How does a small protein grip a helical surface where acids and bases crowd around a few nonpolar side chains? Covering those side chains can pay, but each charge pulled out of water needs a partner. That is the problem posed by this site on tubulin-specific chaperone A from Saccharomycetales. All structures and outcomes here are computed, and experiments might show different effects on binding.

The target sequence is: MPPSTLEIKVNAIKRLTKERGIYAQEVKDQQAQVQALKDQDADVYEIKKQEEVLEEGQRMIPELEDKIATHRQALKEYLETYSGDEDVTEAKELVA

The 90-residue minibinder starts as: SAREEVVRLLRELRGNPRLLRRVLRRLEVRAYDSEGTDEAAMVLGEAIDATGDEERFERLLERFREVLREVDDRIAEEYLEIIEKLRRRQ

Each step mutates the running best, initially this starting design, and is compared with it.

What does Y32E, in the loop after the binder's helix 2, do? It is expected to hurt badly. Tyr32 lies against the target's Ala12, Arg15 and Leu16 and hydrogen-bonds to Asn11, whereas glutamate finds no lasting partner. The binder shifts, and its Glu28 loses a salt bridge to the target's Arg15. A small, charged side chain is probably poor cover for this partly nonpolar patch.

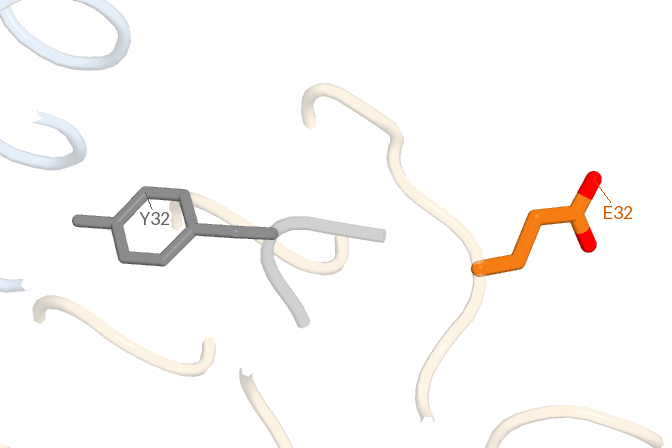
Y32E, with the old binder laid onto the new pose, has no target residue near enough to draw; close-ups show old side chains gray, new ones orange and target residues blue. Throughout, dashed lines are the polar contacts of just the one model drawn; only those that persist from model to model count as bonds in the text.

Does the conservative R30K in helix 2 matter? It is predicted to be beneficial, and it joins the running best. Neither side chain holds a steady contact with the target. Elsewhere, the binder's Tyr32 gains a backbone hydrogen bond to the target's His71, while the binder's Asp49 loses its salt bridge to Lys18. These changes do not clearly explain the gain.

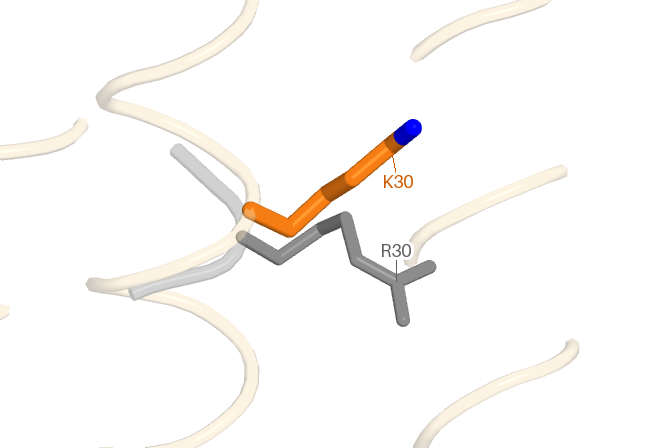
R30K, with no target residue within drawing range.

What about E28Y in helix 2 together with D49Y in helix 3? The pair is predicted to diminish binding severely. Both of these binder acids form salt bridges with the target's Arg15, and with tyrosines in their place the model cannot position the binder reliably. Lost charge pairing is a plausible cause, though added bulk could contribute and neither mutation can be singled out.

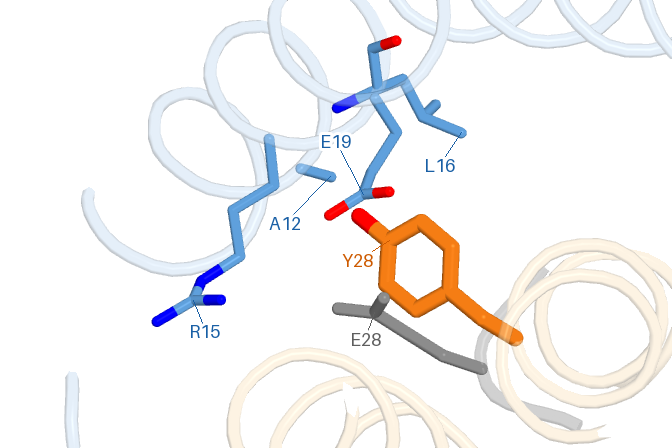
E28Y beside the target's Ala12, Arg15, Leu16 and Glu19.

How do R25Y in helix 2 and K85L in helix 5 fare? Together they are expected to hurt a great deal. The binder's Arg25 rests against the target's Glu19 and Ile22 and pairs with the charge of Glu19. Tyrosine touches Glu19 and Tyr23 but cannot make a salt bridge. The binder's Lys85 only grazes the target's Glu56, and leucine makes no lasting contact. Tyr32 also loses its hydrogen bonds to the target. The missing arginine charge is a suspect, but this step cannot isolate it.

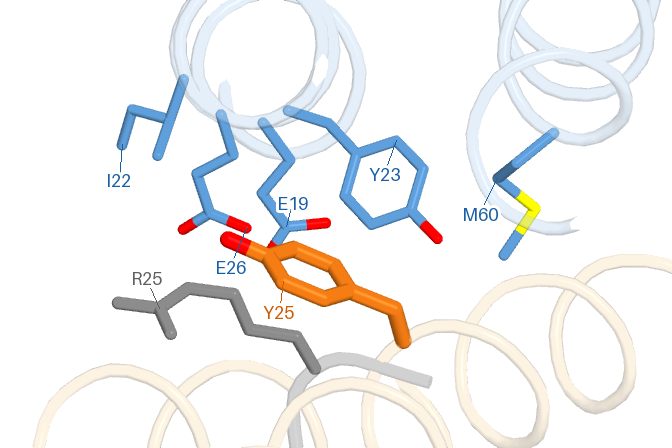
R25Y among the target's Glu19, Ile22, Tyr23, Glu26 and Met60.

What happens when E28R in helix 2 accompanies M42W in helix 3? The combination is predicted to be strongly deleterious. The binder's Glu28 pairs with the target's Arg15, and its Met42 leans on Pro3. After mutation, no trustworthy arrangement of the complex emerges. Either the reversed charge or the bulky indole could be responsible.

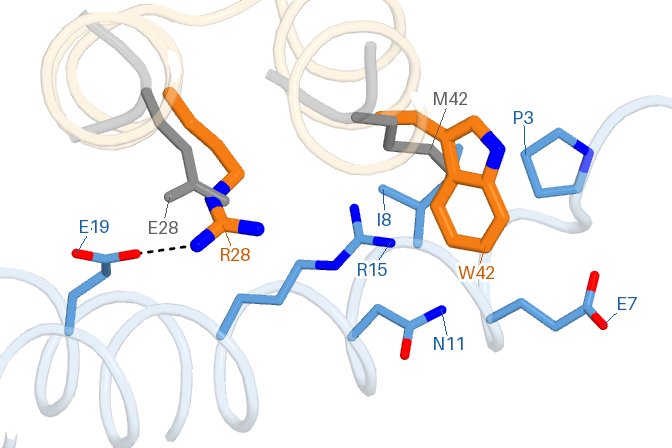
E28R and M42W with the target's Pro3, Ile8, Asn11, Arg15 and Glu19.

And Y32W in the loop, with D38N in helix 3? A steep loss of binding is predicted. The binder's Tyr32 covers the target's Ala12, Arg15, Leu16 and His71, while its Asp38 touches Ile8. The mutant's placement is too uncertain to read new contacts. Tryptophan may be too large here, but the loss of the aspartate's charge could matter too.

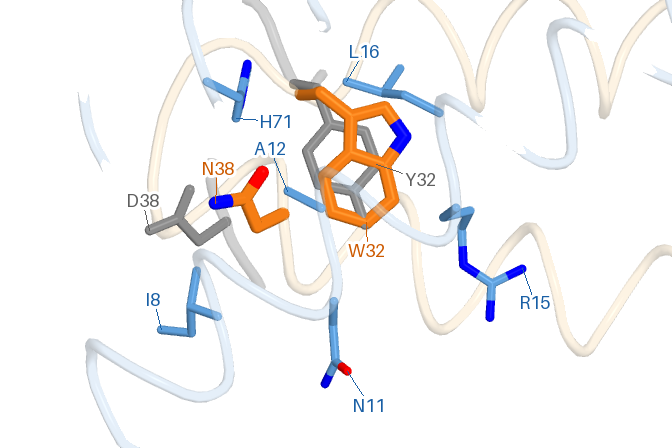
Y32W and D38N near the target's Ile8, Asn11, Ala12, Arg15, Leu16 and His71.

How does Y32L compare? It is expected to hurt, though less than glutamate does. Leucine keeps contact with the target's Ala12 and Leu16 and retains the backbone hydrogen bond to His71. It gives up the hydrogen bond to Asn11 and the packing against Arg15 and His71. Nonpolar character seems to do part of the job, with tyrosine's size and shape supplying more.

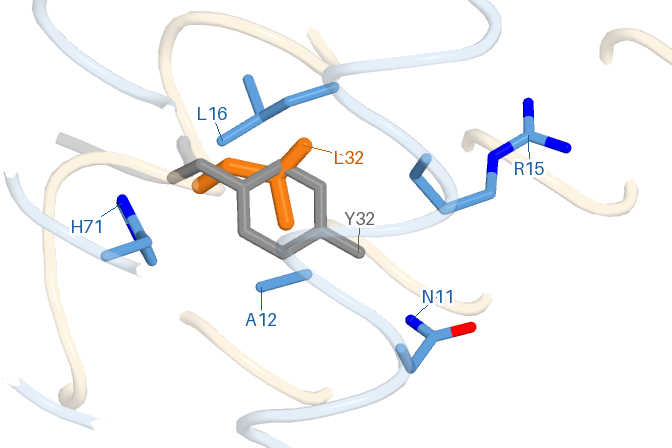
Y32L facing the target's Asn11, Ala12, Arg15, Leu16 and His71.

What does E28R do on its own? It is predicted to diminish binding sharply, so this mutation could account for the earlier result with M42W. The binder's Glu28 sits between the target's Arg15 and Glu19, attracted by one and repelled by the other. With arginine, the model again settles on no dependable complex. The bridge to Arg15 apparently outweighs the nearby repulsion, which also fits the step containing E28Y.

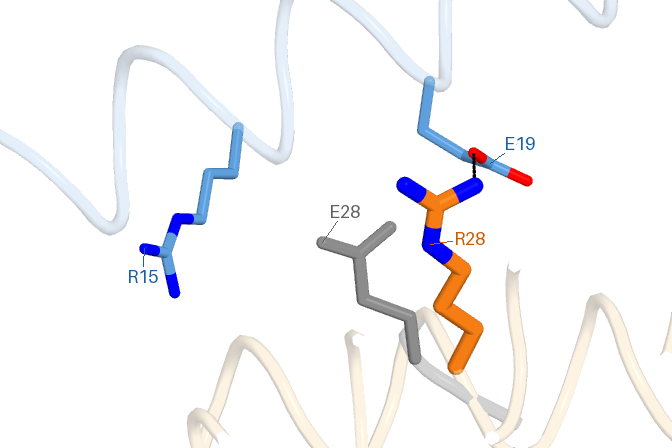
E28R next to the target's Arg15 and Glu19.

What follows from R22L in helix 2? It is predicted to be deleterious. The binder's Arg22 merely brushes the target's Tyr23, and leucine keeps no regular contact, although the binder's Met42 now reaches Ile8. These contacts leave the loss unexplained, but removing a positive charge near an acidic stretch of the target may play a part.

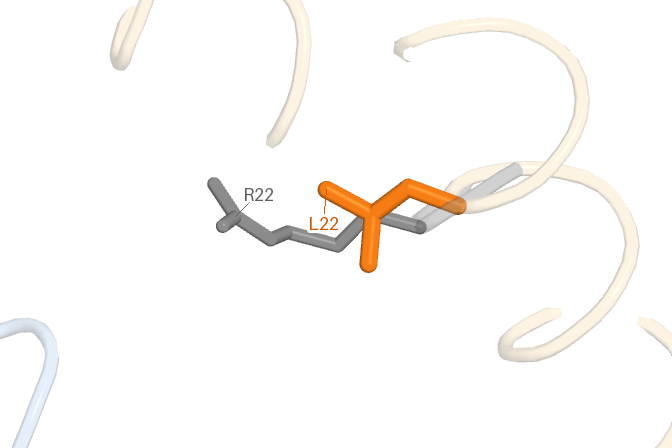
R22L, with no target residue close enough to appear.

Does M42Y in helix 3 change anything? It is predicted to be neutral, so the running best keeps methionine. Tyrosine extends the contact from the target's Pro3 to Ile8 and Asn11. Meanwhile the binder's Tyr32 loses its hydrogen bond to Asn11 and its contact with Arg15, so gains and losses may cancel.

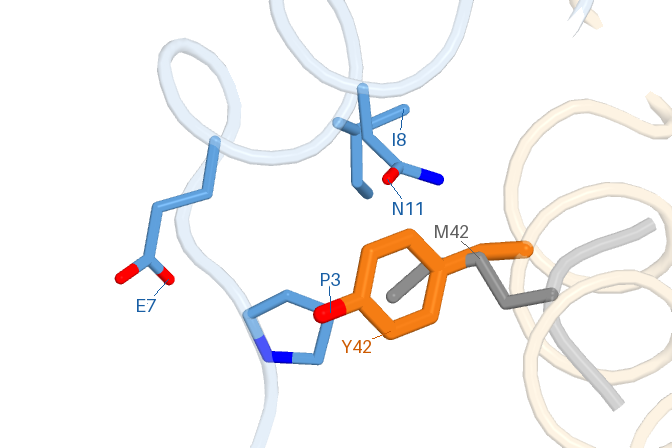
M42Y alongside the target's Pro3, Glu7, Ile8 and Asn11.

What about K85F in helix 5? It is expected neither to help nor to hurt, and is not kept. Phenylalanine rests against the target's Glu56, which lysine only skims. The binder's Arg89 trades its salt bridge with Glu56 for one with Glu52, touches Val53 and makes a backbone hydrogen bond to Gln50. This end of the interface seems to allow several comparable arrangements.

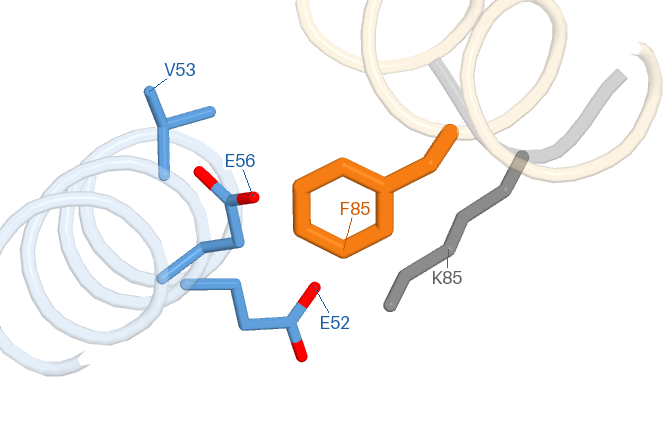
K85F near the target's Glu52, Val53 and Glu56.

What comes of D33S in the loop after helix 2, with R89L in helix 5? The pair is predicted to boost binding, and both mutations enter the running best. The binder's Asp33 forms a salt bridge with the target's Lys67, whereas serine only brushes Lys67 and His71. The binder's Arg89 pairs with the target's Glu56 but sits near the like charge of Arg59, whereas leucine settles against Glu52 and Val53. The binder's Val29 also gains a backbone hydrogen bond to Lys67. Better packing and less repulsion may repay the lost salt bridges, though neither mutation can claim the credit alone.

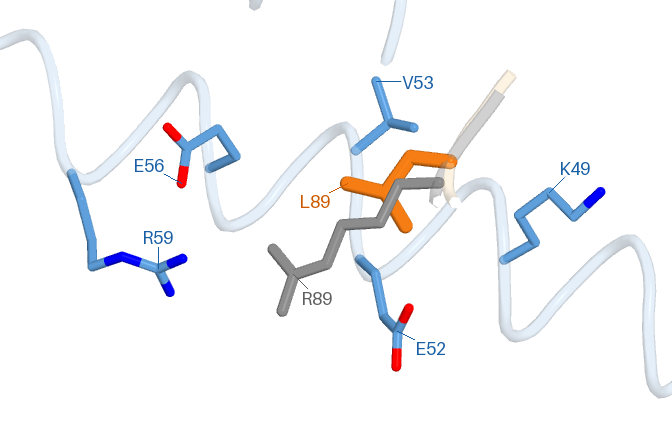
R89L among the target's Lys49, Glu52, Val53, Glu56 and Arg59.

What if that serine then changes, in S33A? This is expected to hurt substantially. Alanine makes fuller contact with the target's Lys67 than serine does, yet the binder's Val29 loses its backbone hydrogen bond to Lys67, and its Arg25 loses touch with Tyr23. A small polar side chain, serine or the earlier aspartate, may support the loop's shape in a way alanine cannot.

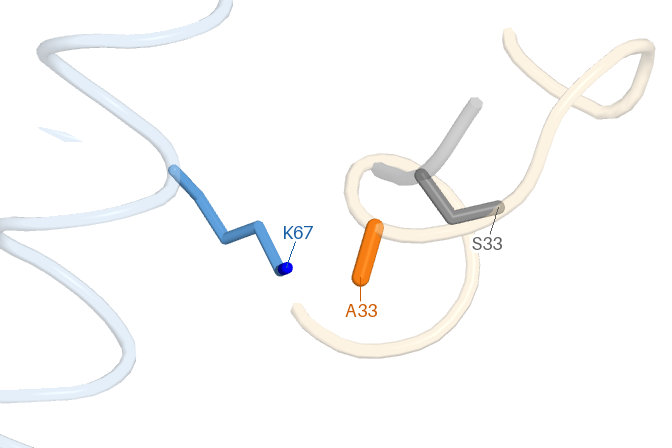
S33A beside the target's Lys67.

What is the effect of R25A in helix 2? It is predicted to be highly deleterious. In the running best, Arg25 stretches across the target's Glu19, Ile22 and Tyr23 and forms salt bridges with Glu19 and Glu26. Alanine hardly reaches Glu19 and Tyr23, and a new bridge from the binder's Arg21 to Glu19 does not compensate. The site probably rewards both length and positive charge, consistent with the step containing R25Y.

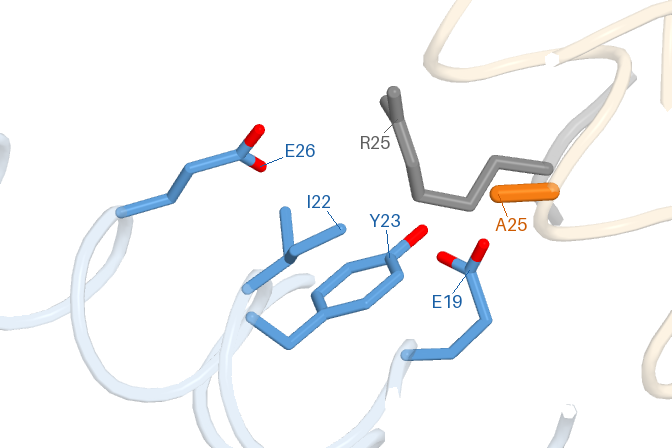
R25A opposite the target's Glu19, Ile22, Tyr23 and Glu26.

How does R26F, at the next position, behave? The predicted effect is neutral, and arginine stays. Phenylalanine preserves contact with the target's Met60 but gives up salt bridges to Glu56 and Glu63. The binder's Lys30 now pairs with Glu63, which may cushion the loss.

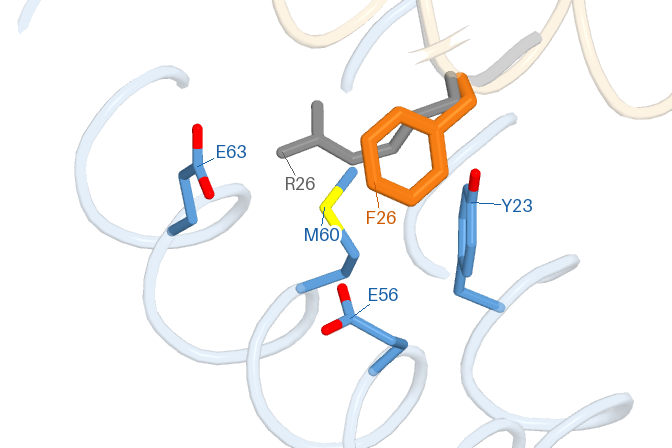
R26F with the target's Tyr23, Glu56, Met60 and Glu63.

What do the conservative mutations R25K and Y32F do together? They are predicted to diminish binding. Lysine still touches the target's Glu19 but lacks arginine's salt bridges and its contacts with Ile22 and Tyr23. Phenylalanine keeps tyrosine's packing and its backbone hydrogen bond to the target's Lys67, but has no hydroxyl for Asn11. More contacts vanish at position 25, hinting that charge alone is insufficient there, but the two effects cannot be separated.

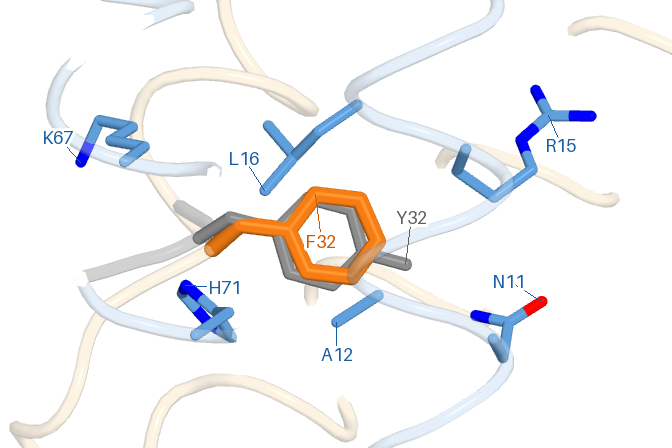
Y32F against the target's Asn11, Ala12, Arg15, Leu16, Lys67 and His71.

What about V29Y in helix 2? A large drop in binding is predicted. The binder's Val29 nestles among the target's Glu19, Met60, Leu64 and Lys67. Tyrosine exchanges Glu19 for Leu16 and loses the backbone hydrogen bond to Lys67, while the binder's Arg26 loses its bridge to Glu63. The ring probably crowds a spot suited to a compact side chain, and salt bridges gained by the binder's Asp49 do not make up for it.

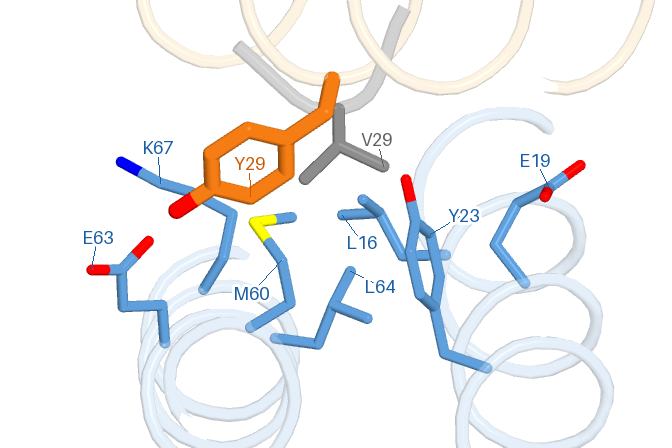
V29Y surrounded by the target's Leu16, Glu19, Met60, Leu64 and Lys67.

How does M42Y fare alongside I48L, also in helix 3? The pair is expected to help, and both are carried forward. Tyrosine keeps methionine's contacts with the target's Pro3 and Ile8 and adds Asn11. Leucine, like isoleucine, only skirts the target's Arg15 and Glu19. The binder's Asp49 regains its bridge to Arg15, while its Tyr32 loses contact there. M42Y alone is predicted to be neutral in an earlier background, so the gain could come from I48L, the combination or the changed background.

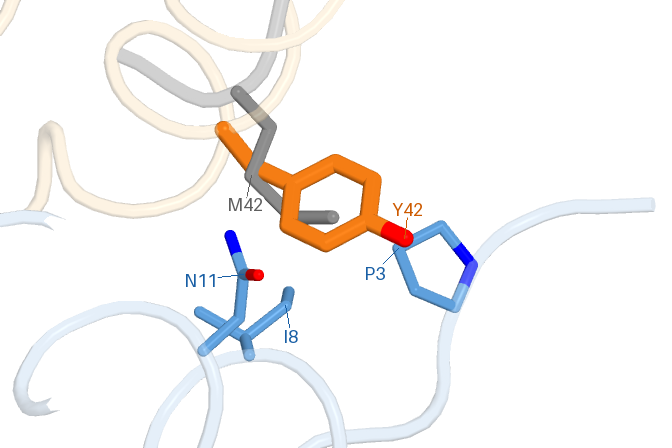
M42Y next to the target's Pro3, Ile8 and Asn11.

The best design overall carries R30K, D33S, M42Y, I48L and R89L. Its interface is modelled with confidence, and it is predicted to bind far better than the starting design.

Its sequence is: SAREEVVRLLRELRGNPRLLRRVLRRLEVKAYSSEGTDEAAYVLGEALDATGDEERFERLLERFREVLREVDDRIAEEYLEIIEKLRRLQ

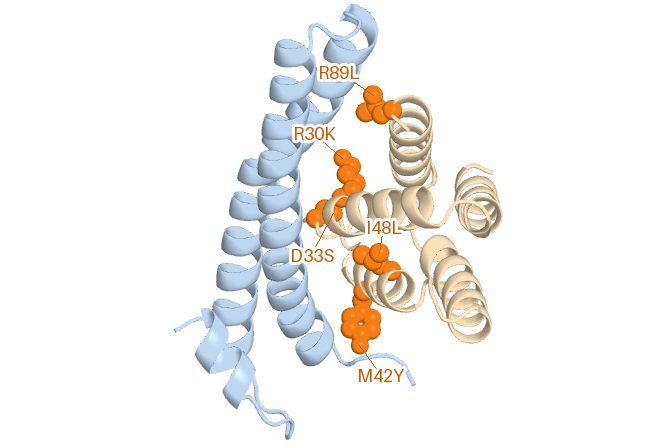
The final complex, with the target pale blue, the binder pale orange and side chains that differ from the start shown as orange spheres.

So what does this target want from a binder? The predictions favor an interface carried by helix 2 and the following loop. Arg25 spans the target's Glu19, Ile22 and Tyr23, an acid at position 28 meets Arg15, compact Val29 fits against Met60 and Leu64, and Tyr32 covers Ala12 and Leu16. That tyrosine's hydrogen bond to Asn11 seems dispensable, since the best design lacks it.

Around this core, the predictions favor arginine over leucine at binder position 22, lysine over arginine at 30 and serine over alanine at 33. Asp49 offers the target's Arg15 another acid, Tyr42 covers Pro3 and Ile8, and Leu89 meets Val53, though none has an isolated benefit. Binder positions 26 and 85 tolerate phenylalanine. What the predictions advise avoiding is a shortened side chain at 25, a reversed charge at 28, a bulky ring at 29, and an acid or a smaller aliphatic side chain at 32.